Designing a minibinder for a bacterial RelE/ParE family toxin

An arginine stands out at this site, sharing a helix with a phenylalanine and a glutamate beside a strand. It belongs to the target, a bacterial type II toxin-antitoxin system RelE/ParE family toxin. Every structure and binding effect described here is predicted by computation, not measured.

Target sequence: MTPRYRVEFTRSARKEFERLPAKFRSKVIEALTLLSVNPYSELLQIKKLRGEEHLFRVRLRDHRVVYEIRDKTLVVTVIKIGHRREVYRR

Starting binder, 71 residues: QSPLIALAKAYVLVQFARQSGGRLSPGDRALLRDFLRRNGAVVEAFAKDPRYREAARLWAAYREEIKRYLQ

Computed backbone of the complex, before any changes:
Amino acid sequence: MTPRYRVEFTRSARKEFERLPAKFRSKVIEALTLLSVNPYSELLQIKKLRGEEHLFRVRLRDHRVVYEIRDKTLVVTVIKIGHRREVYRR
Amino acid sequence: QSPLIALAKAYVLVQFARQSGGRLSPGDRALLRDFLRRNGAVVEAFAKDPRYREAARLWAAYREEIKRYLQ
């Protein structure tokens, strides 16, 4: 099955990616590979962000990746990559 | 891993490299080298199966582009 979505990074997400340990960079690429084929893949722990129509996150162990899906242009844009943080107050 | 997943990964890595105009950090270069090393046999799987002729052409093109960024 060929990829359907172009994957790109915002400038800030690119810098965050480059700071990841090599093992987490590999995990991110694997997740993006699945997203390039199906950005709604059930193989990934995906949640839609509240109040944002096109924003989603995928959880990868101790990290999360926030991305935007643009179905009309078939683009997935990685916006943020970060370590999970404890929730203090909701 | 299936040859088609390797193709999709090659596509993602090509887009990653293109976005920076081929200016890759040492870590980015290591990522691309590791990909090529781990997937060297995939080209033969595509080449031997006529059902994958289009996939084989895409694989060859992506692989050569990745190699150019590593020169």

The binder meets the target through its first two helices. Each variant is made from the best design so far and compared with it, and substituted residues are always the binder's.

1. What follows from Gln19 to Leu, Ser20 to Glu and Gly27 to Gln? Gln19 hydrogen-bonds to the target's Phe9 backbone and Ser20 to its Arg14, while Gly27 grazes its Arg25. Result: The calculation strongly disfavors this variant and finds no reliable pose. Leucine cannot make glutamine's side-chain hydrogen bond, which may contribute.

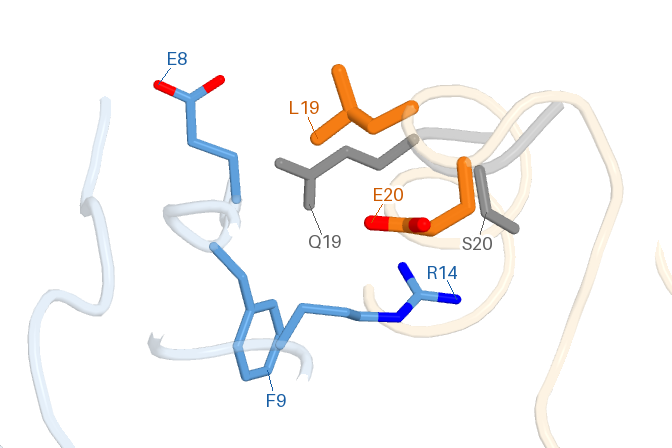
Gln19 to Leu and Ser20 to Glu on the earlier pose, with old side chains gray, new ones orange, and target Glu8, Phe9 and Arg14 blue. These views use one predicted model apiece and draw its polar contacts as dashes; the text follows the consensus of the predictions, so the two can differ.

2. How do Leu7 to Ser, Val12 to Lys and Phe16 to His fare? Leu7 brushes target Thr2, Val12 rests on target Leu32, and Phe16 lies against target Phe9, Arg14 and Phe17. Result: They underperform badly in silico, with no dependable placement. Polar side chains probably suit this largely hydrophobic patch poorly.

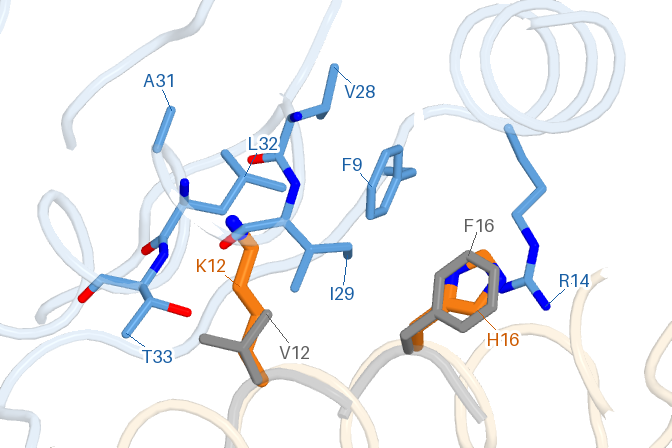
Phe16 to His and Val12 to Lys on the earlier pose, near target Phe9, Arg14 and Leu32.

3. What about Leu4 to Met, Tyr11 to Phe and Gln19 to Met? Leu4 skims target Met1, Tyr11 meets target Pro3 and Arg6, and Gln19 lies along target Glu8 and Phe9. Result: The variant is far inferior by the score, and its pose is uncertain. Losing the Gln19 amide is again a possible cause.

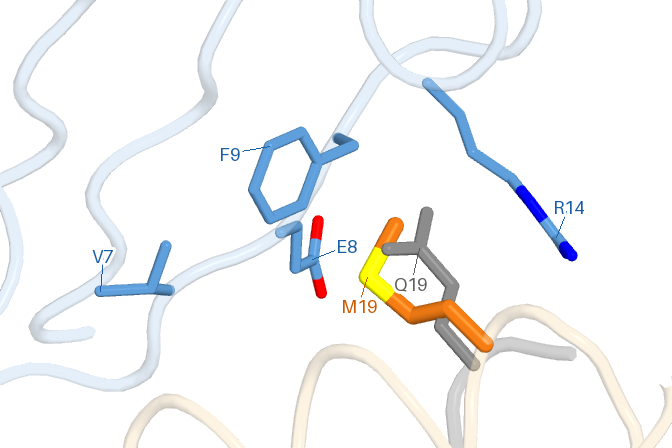
Gln19 to Met, near target Val7, Glu8 and Phe9.

4. Ala8 touches target Pro3, and Leu31 touches target Phe17 and Ile29. What do Ala8 to Lys and Leu31 to Met do? Result: They are expected to hurt greatly. Lys8 additionally reaches target Met1 and Val37, while Met31 loses target Ile29. Crowding at position 8 or looser packing at 31 could be responsible.

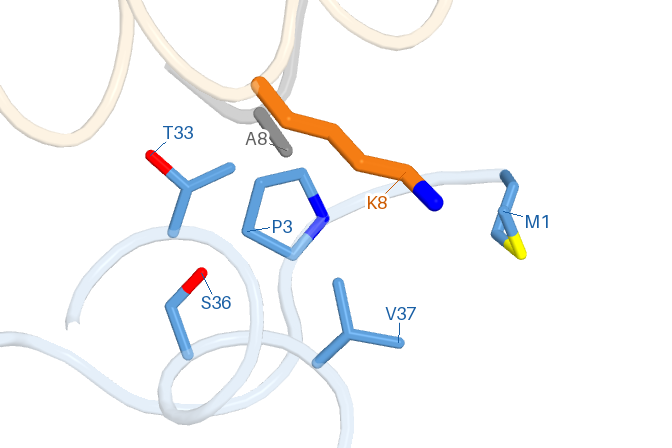
Ala8 to Lys, near target Met1, Pro3 and Val37.

5. What happens with Ala8 to His and Tyr11 to Lys, where both original residues lean on target Pro3? Result: The pair is heavily disfavored by the calculation. His8 hydrogen-bonds to the target's Met1 backbone, but Lys11 lacks the contact with target Arg6, and binder Lys9 and Leu31 leave target Ile29. The larger histidine may shift the binder.

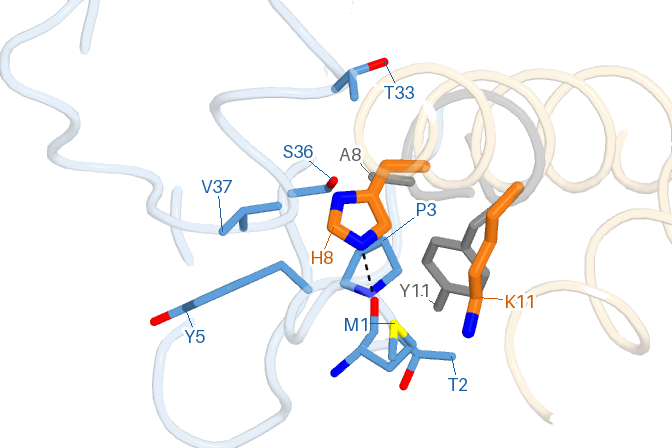
Ala8 to His and Tyr11 to Lys, near target Met1, Pro3 and Val37.

6. Tyr11 sits against target Pro3 and Arg6, and Val12 against target Leu32. How do Tyr11 to Phe and Val12 to Ile compare? Result: They underperform in silico by a wide margin. Phe11 keeps its partners, and Ile12 adds target Val7 and Ser36. The contacts do not explain the drop, though space around position 12 may be tight.

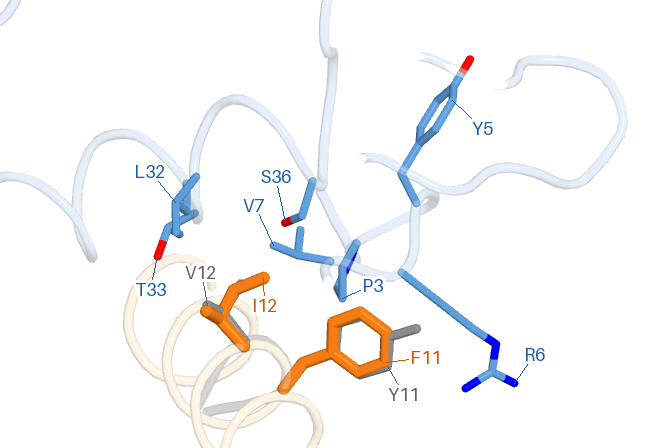
Val12 to Ile and Tyr11 to Phe, near target Pro3, Arg6 and Leu32.

7. What comes of Lys9 to Glu and Gln15 to Asp? Lys9 lies across target Ile29 and Thr33, and Gln15 against target Arg6. Result: This variant is much inferior by the score and has no trustworthy pose. Glu9 might be repelled by target Glu30, and aspartate may be too short to replace Gln15.

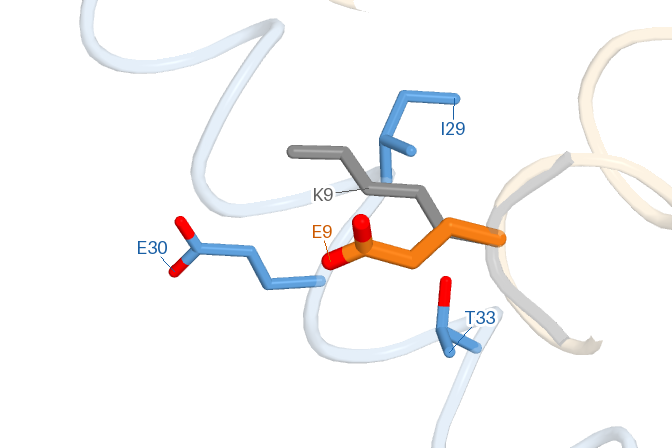
Lys9 to Glu on the earlier pose, near target Ile29, Glu30 and Thr33.

8. Phe16 nestles among target Phe9, Arg14 and Phe17, while Lys67 has no lasting target contact. What do Phe16 to Tyr and Lys67 to Glu bring? Result: The calculation favors this variant, which becomes the best design so far. Tyr16 keeps the same contacts, including a backbone hydrogen bond to target Arg14, and Glu67 makes none, leaving the gain unexplained. Either the added hydroxyl or the altered charge could matter.

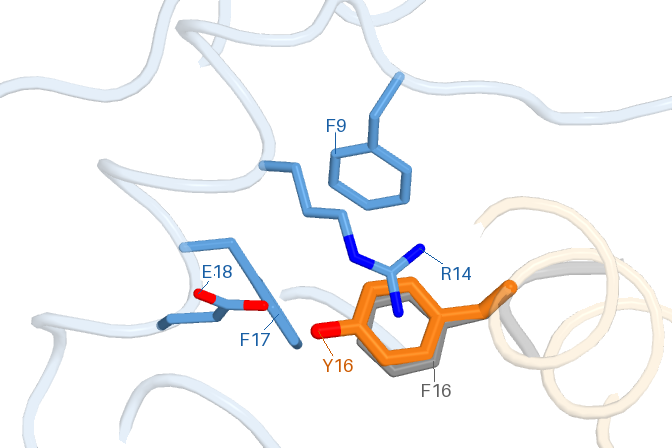
Phe16 to Tyr, near target Phe9, Arg14, Phe17 and Glu18.

9. How about Leu7 to Thr and Leu31 to Phe? Leu7 now has no regular partner, whereas Leu31 rests on target Phe17 and Ile29. Result: These substitutions are expected to hurt severely. Thr7 reaches target Met1, but Phe31 leaves the interface, and target Arg14 loses its bonds to binder Tyr16, Ser20 and Asp28. New hydrogen bonds form elsewhere, yet the ring probably fits poorly where leucine sat.

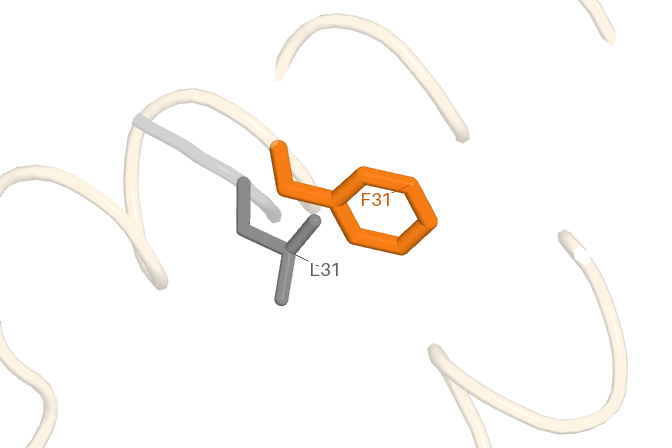
Leu31 to Phe, with the old binder laid onto the new pose.

10. Lys9 touches target Ile29, and Tyr16 touches target Phe9, Arg14 and Phe17. What is the effect of Lys9 to Glu with Tyr16 to Phe? Result: The variant greatly underperforms in silico. Both positions keep their contacts, although binder Ser20 loses its hydrogen bond to target Arg14. Position 16 merely reverts, so a second large drop with Glu9 casts suspicion on the charge reversal without isolating it.

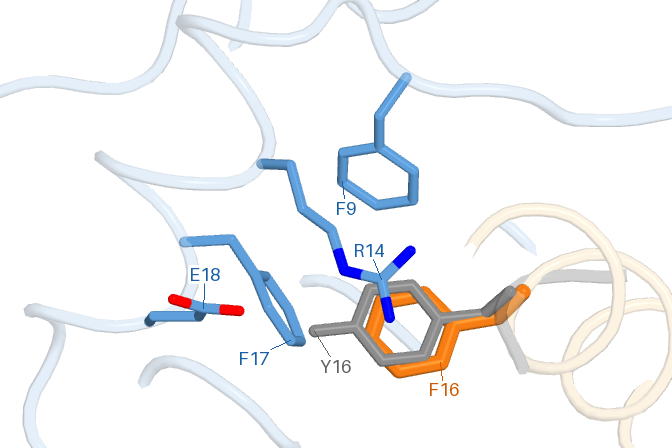
Tyr16 to Phe, near target Phe9, Arg14, Phe17 and Glu18.

11. Where do Tyr11 to Pro, Leu13 to Trp and Gln15 to Trp lead? Tyr11 and Gln15 both touch target Arg6, Gln15 hydrogen-bonds to the target's Val7 backbone, and Leu13 meets its Ile29. Result: They are strongly disfavored by the calculation, and no convincing pose emerges. Proline may distort the first helix, and the tryptophans may crowd the interface.

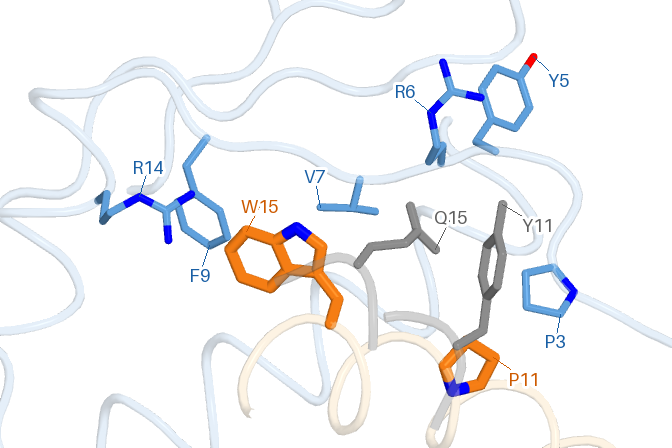
Gln15 to Trp and Tyr11 to Pro, near target Pro3, Arg6 and Val7.

12. Arg23, in a loop, only grazes target Arg14, while Leu31 contacts target Phe17 and Ile29. How do Arg23 to Asn and Leu31 to Ile turn out? Result: By the score, they are far inferior. Asn23 has no stable partner, Ile31 trades target Ile29 for Glu18 and Arg25, and binder Ser20 releases target Arg14. Leucine's shape may suit this spot better.

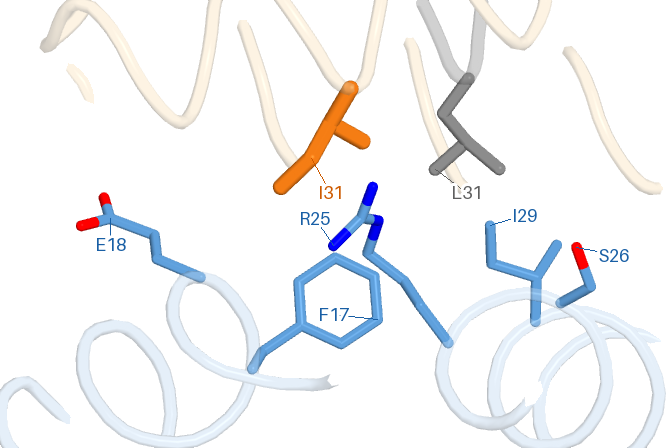
Leu31 to Ile, near target Phe17, Glu18, Arg25 and Ile29.

13. What happens with Tyr11 to Glu, Asp28 to Thr and Tyr52 to Leu? Tyr11 touches target Pro3 and Arg6, Asp28 forms a salt bridge with target Arg14 but sits near the like-charged target Glu18, and Tyr52 lies off the interface. Result: The variant outperforms in silico and becomes the best design so far. Glu11 and Leu52 make no lasting contact, while binder Thr28, Tyr16 and Ser25 hydrogen-bond to target Glu18. Binder Leu31 exchanges target Phe17 for Arg25. Replacing charge repulsion with hydrogen bonds plausibly helps, though no substitution is tested alone.

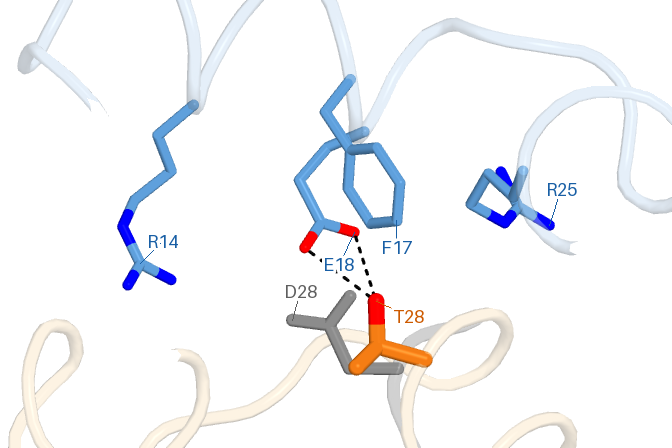
Asp28 to Thr, near target Arg14, Glu18 and Arg25.

14. Leu4 rests on target Met1, Leu7 is free, and Ala8 skims target Thr33, Ser36 and Val37. What do Leu4 to Phe, Leu7 to Gln and Ala8 to Val do? Result: They are expected to hurt. Phe4 and Gln7 only brush target Arg4, Val8 presses against target Arg4, Thr33 and Val37, and binder Lys9 loses target Thr33. Added bulk at position 8 may again disturb neighboring contacts.

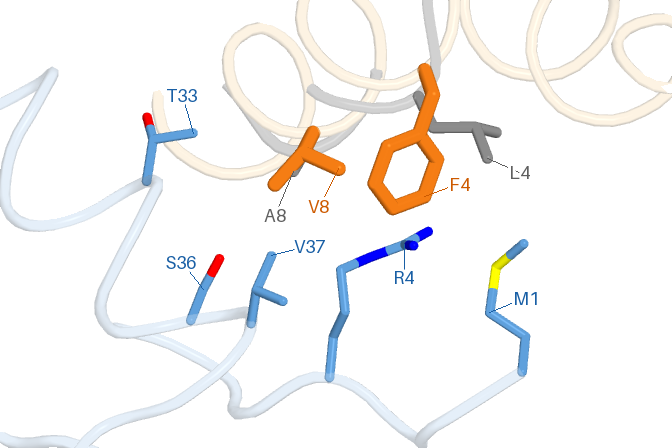
Ala8 to Val and Leu4 to Phe, near target Met1, Arg4, Thr33 and Val37.

15. How do Gln19 to Tyr and Leu58 to Tyr fare? Gln19 hydrogen-bonds to the backbone of target Val7 and Phe9, while Leu58 has no steady partner. Result: The calculation disfavors them sharply. Tyr19 bonds to target Glu8 instead, Tyr58 stays unengaged, and binder Tyr16 loses its backbone hydrogen bond to target Arg14. An amide, which both donates and accepts, probably matches the strand better.

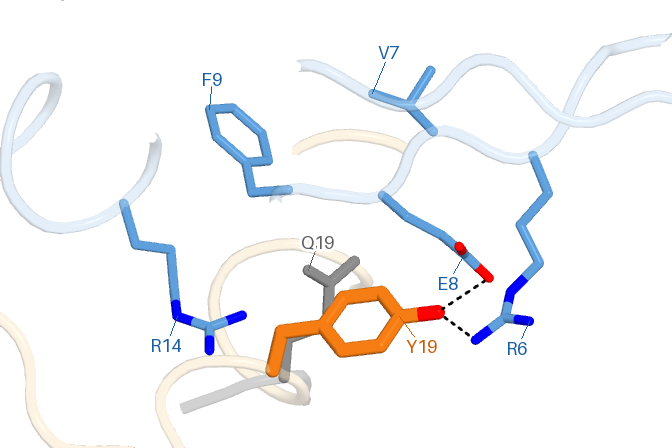
Gln19 to Tyr, near target Val7, Glu8 and Phe9.

16. What follows from Gly40 to Pro, Ala41 to Asn and Leu58 to Glu, all at positions without regular target contact? Result: The variant is about level by the score and is not carried forward. Glu58 forms a salt bridge with target Arg4, which binder Leu7 also touches, while binder Leu4 leaves target Met1. The gains and losses may cancel.

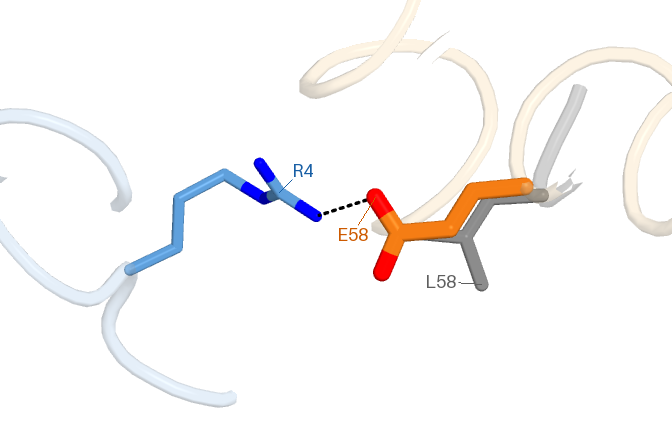
Leu58 to Glu, near target Arg4.

The overall best is variant 13, which far outperforms the start in silico and has a confidently predicted interface. It carries Tyr11 to Glu, Phe16 to Tyr, Asp28 to Thr, Tyr52 to Leu and Lys67 to Glu.

Final sequence: QSPLIALAKAEVLVQYARQSGGRLSPGTRALLRDFLRRNGAVVEAFAKDPRLREAARLWAAYREEIERYLQ

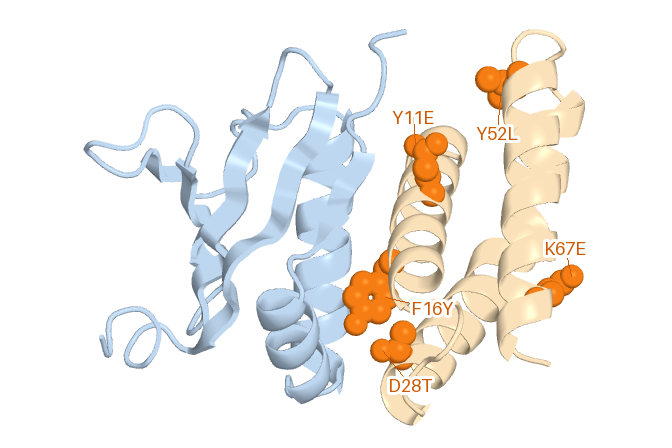
The final complex, with the target pale blue, the binder pale orange and side chains that differ from the start as orange spheres.

What does this target want? The predictions favor tyrosine at binder position 16, against target Phe9, Arg14 and Phe17, and glutamines at 15 and 19 that hydrogen-bond to the strand's backbone. They favor neutral hydroxyls at binder positions 16, 25 and 28 around target Glu18. Binder Val12 covers target Leu32, while binder Lys9, Leu13 and Leu31 gather on target Ile29. The binder's Tyr11 contacts appear dispensable.

Because substitutions come in groups, what to avoid is an inference. The predictions disfavor variants with more bulk at binder position 8, an acid at 9, or a replacement for Val12, Gln19 or Leu31, even a chemically similar one.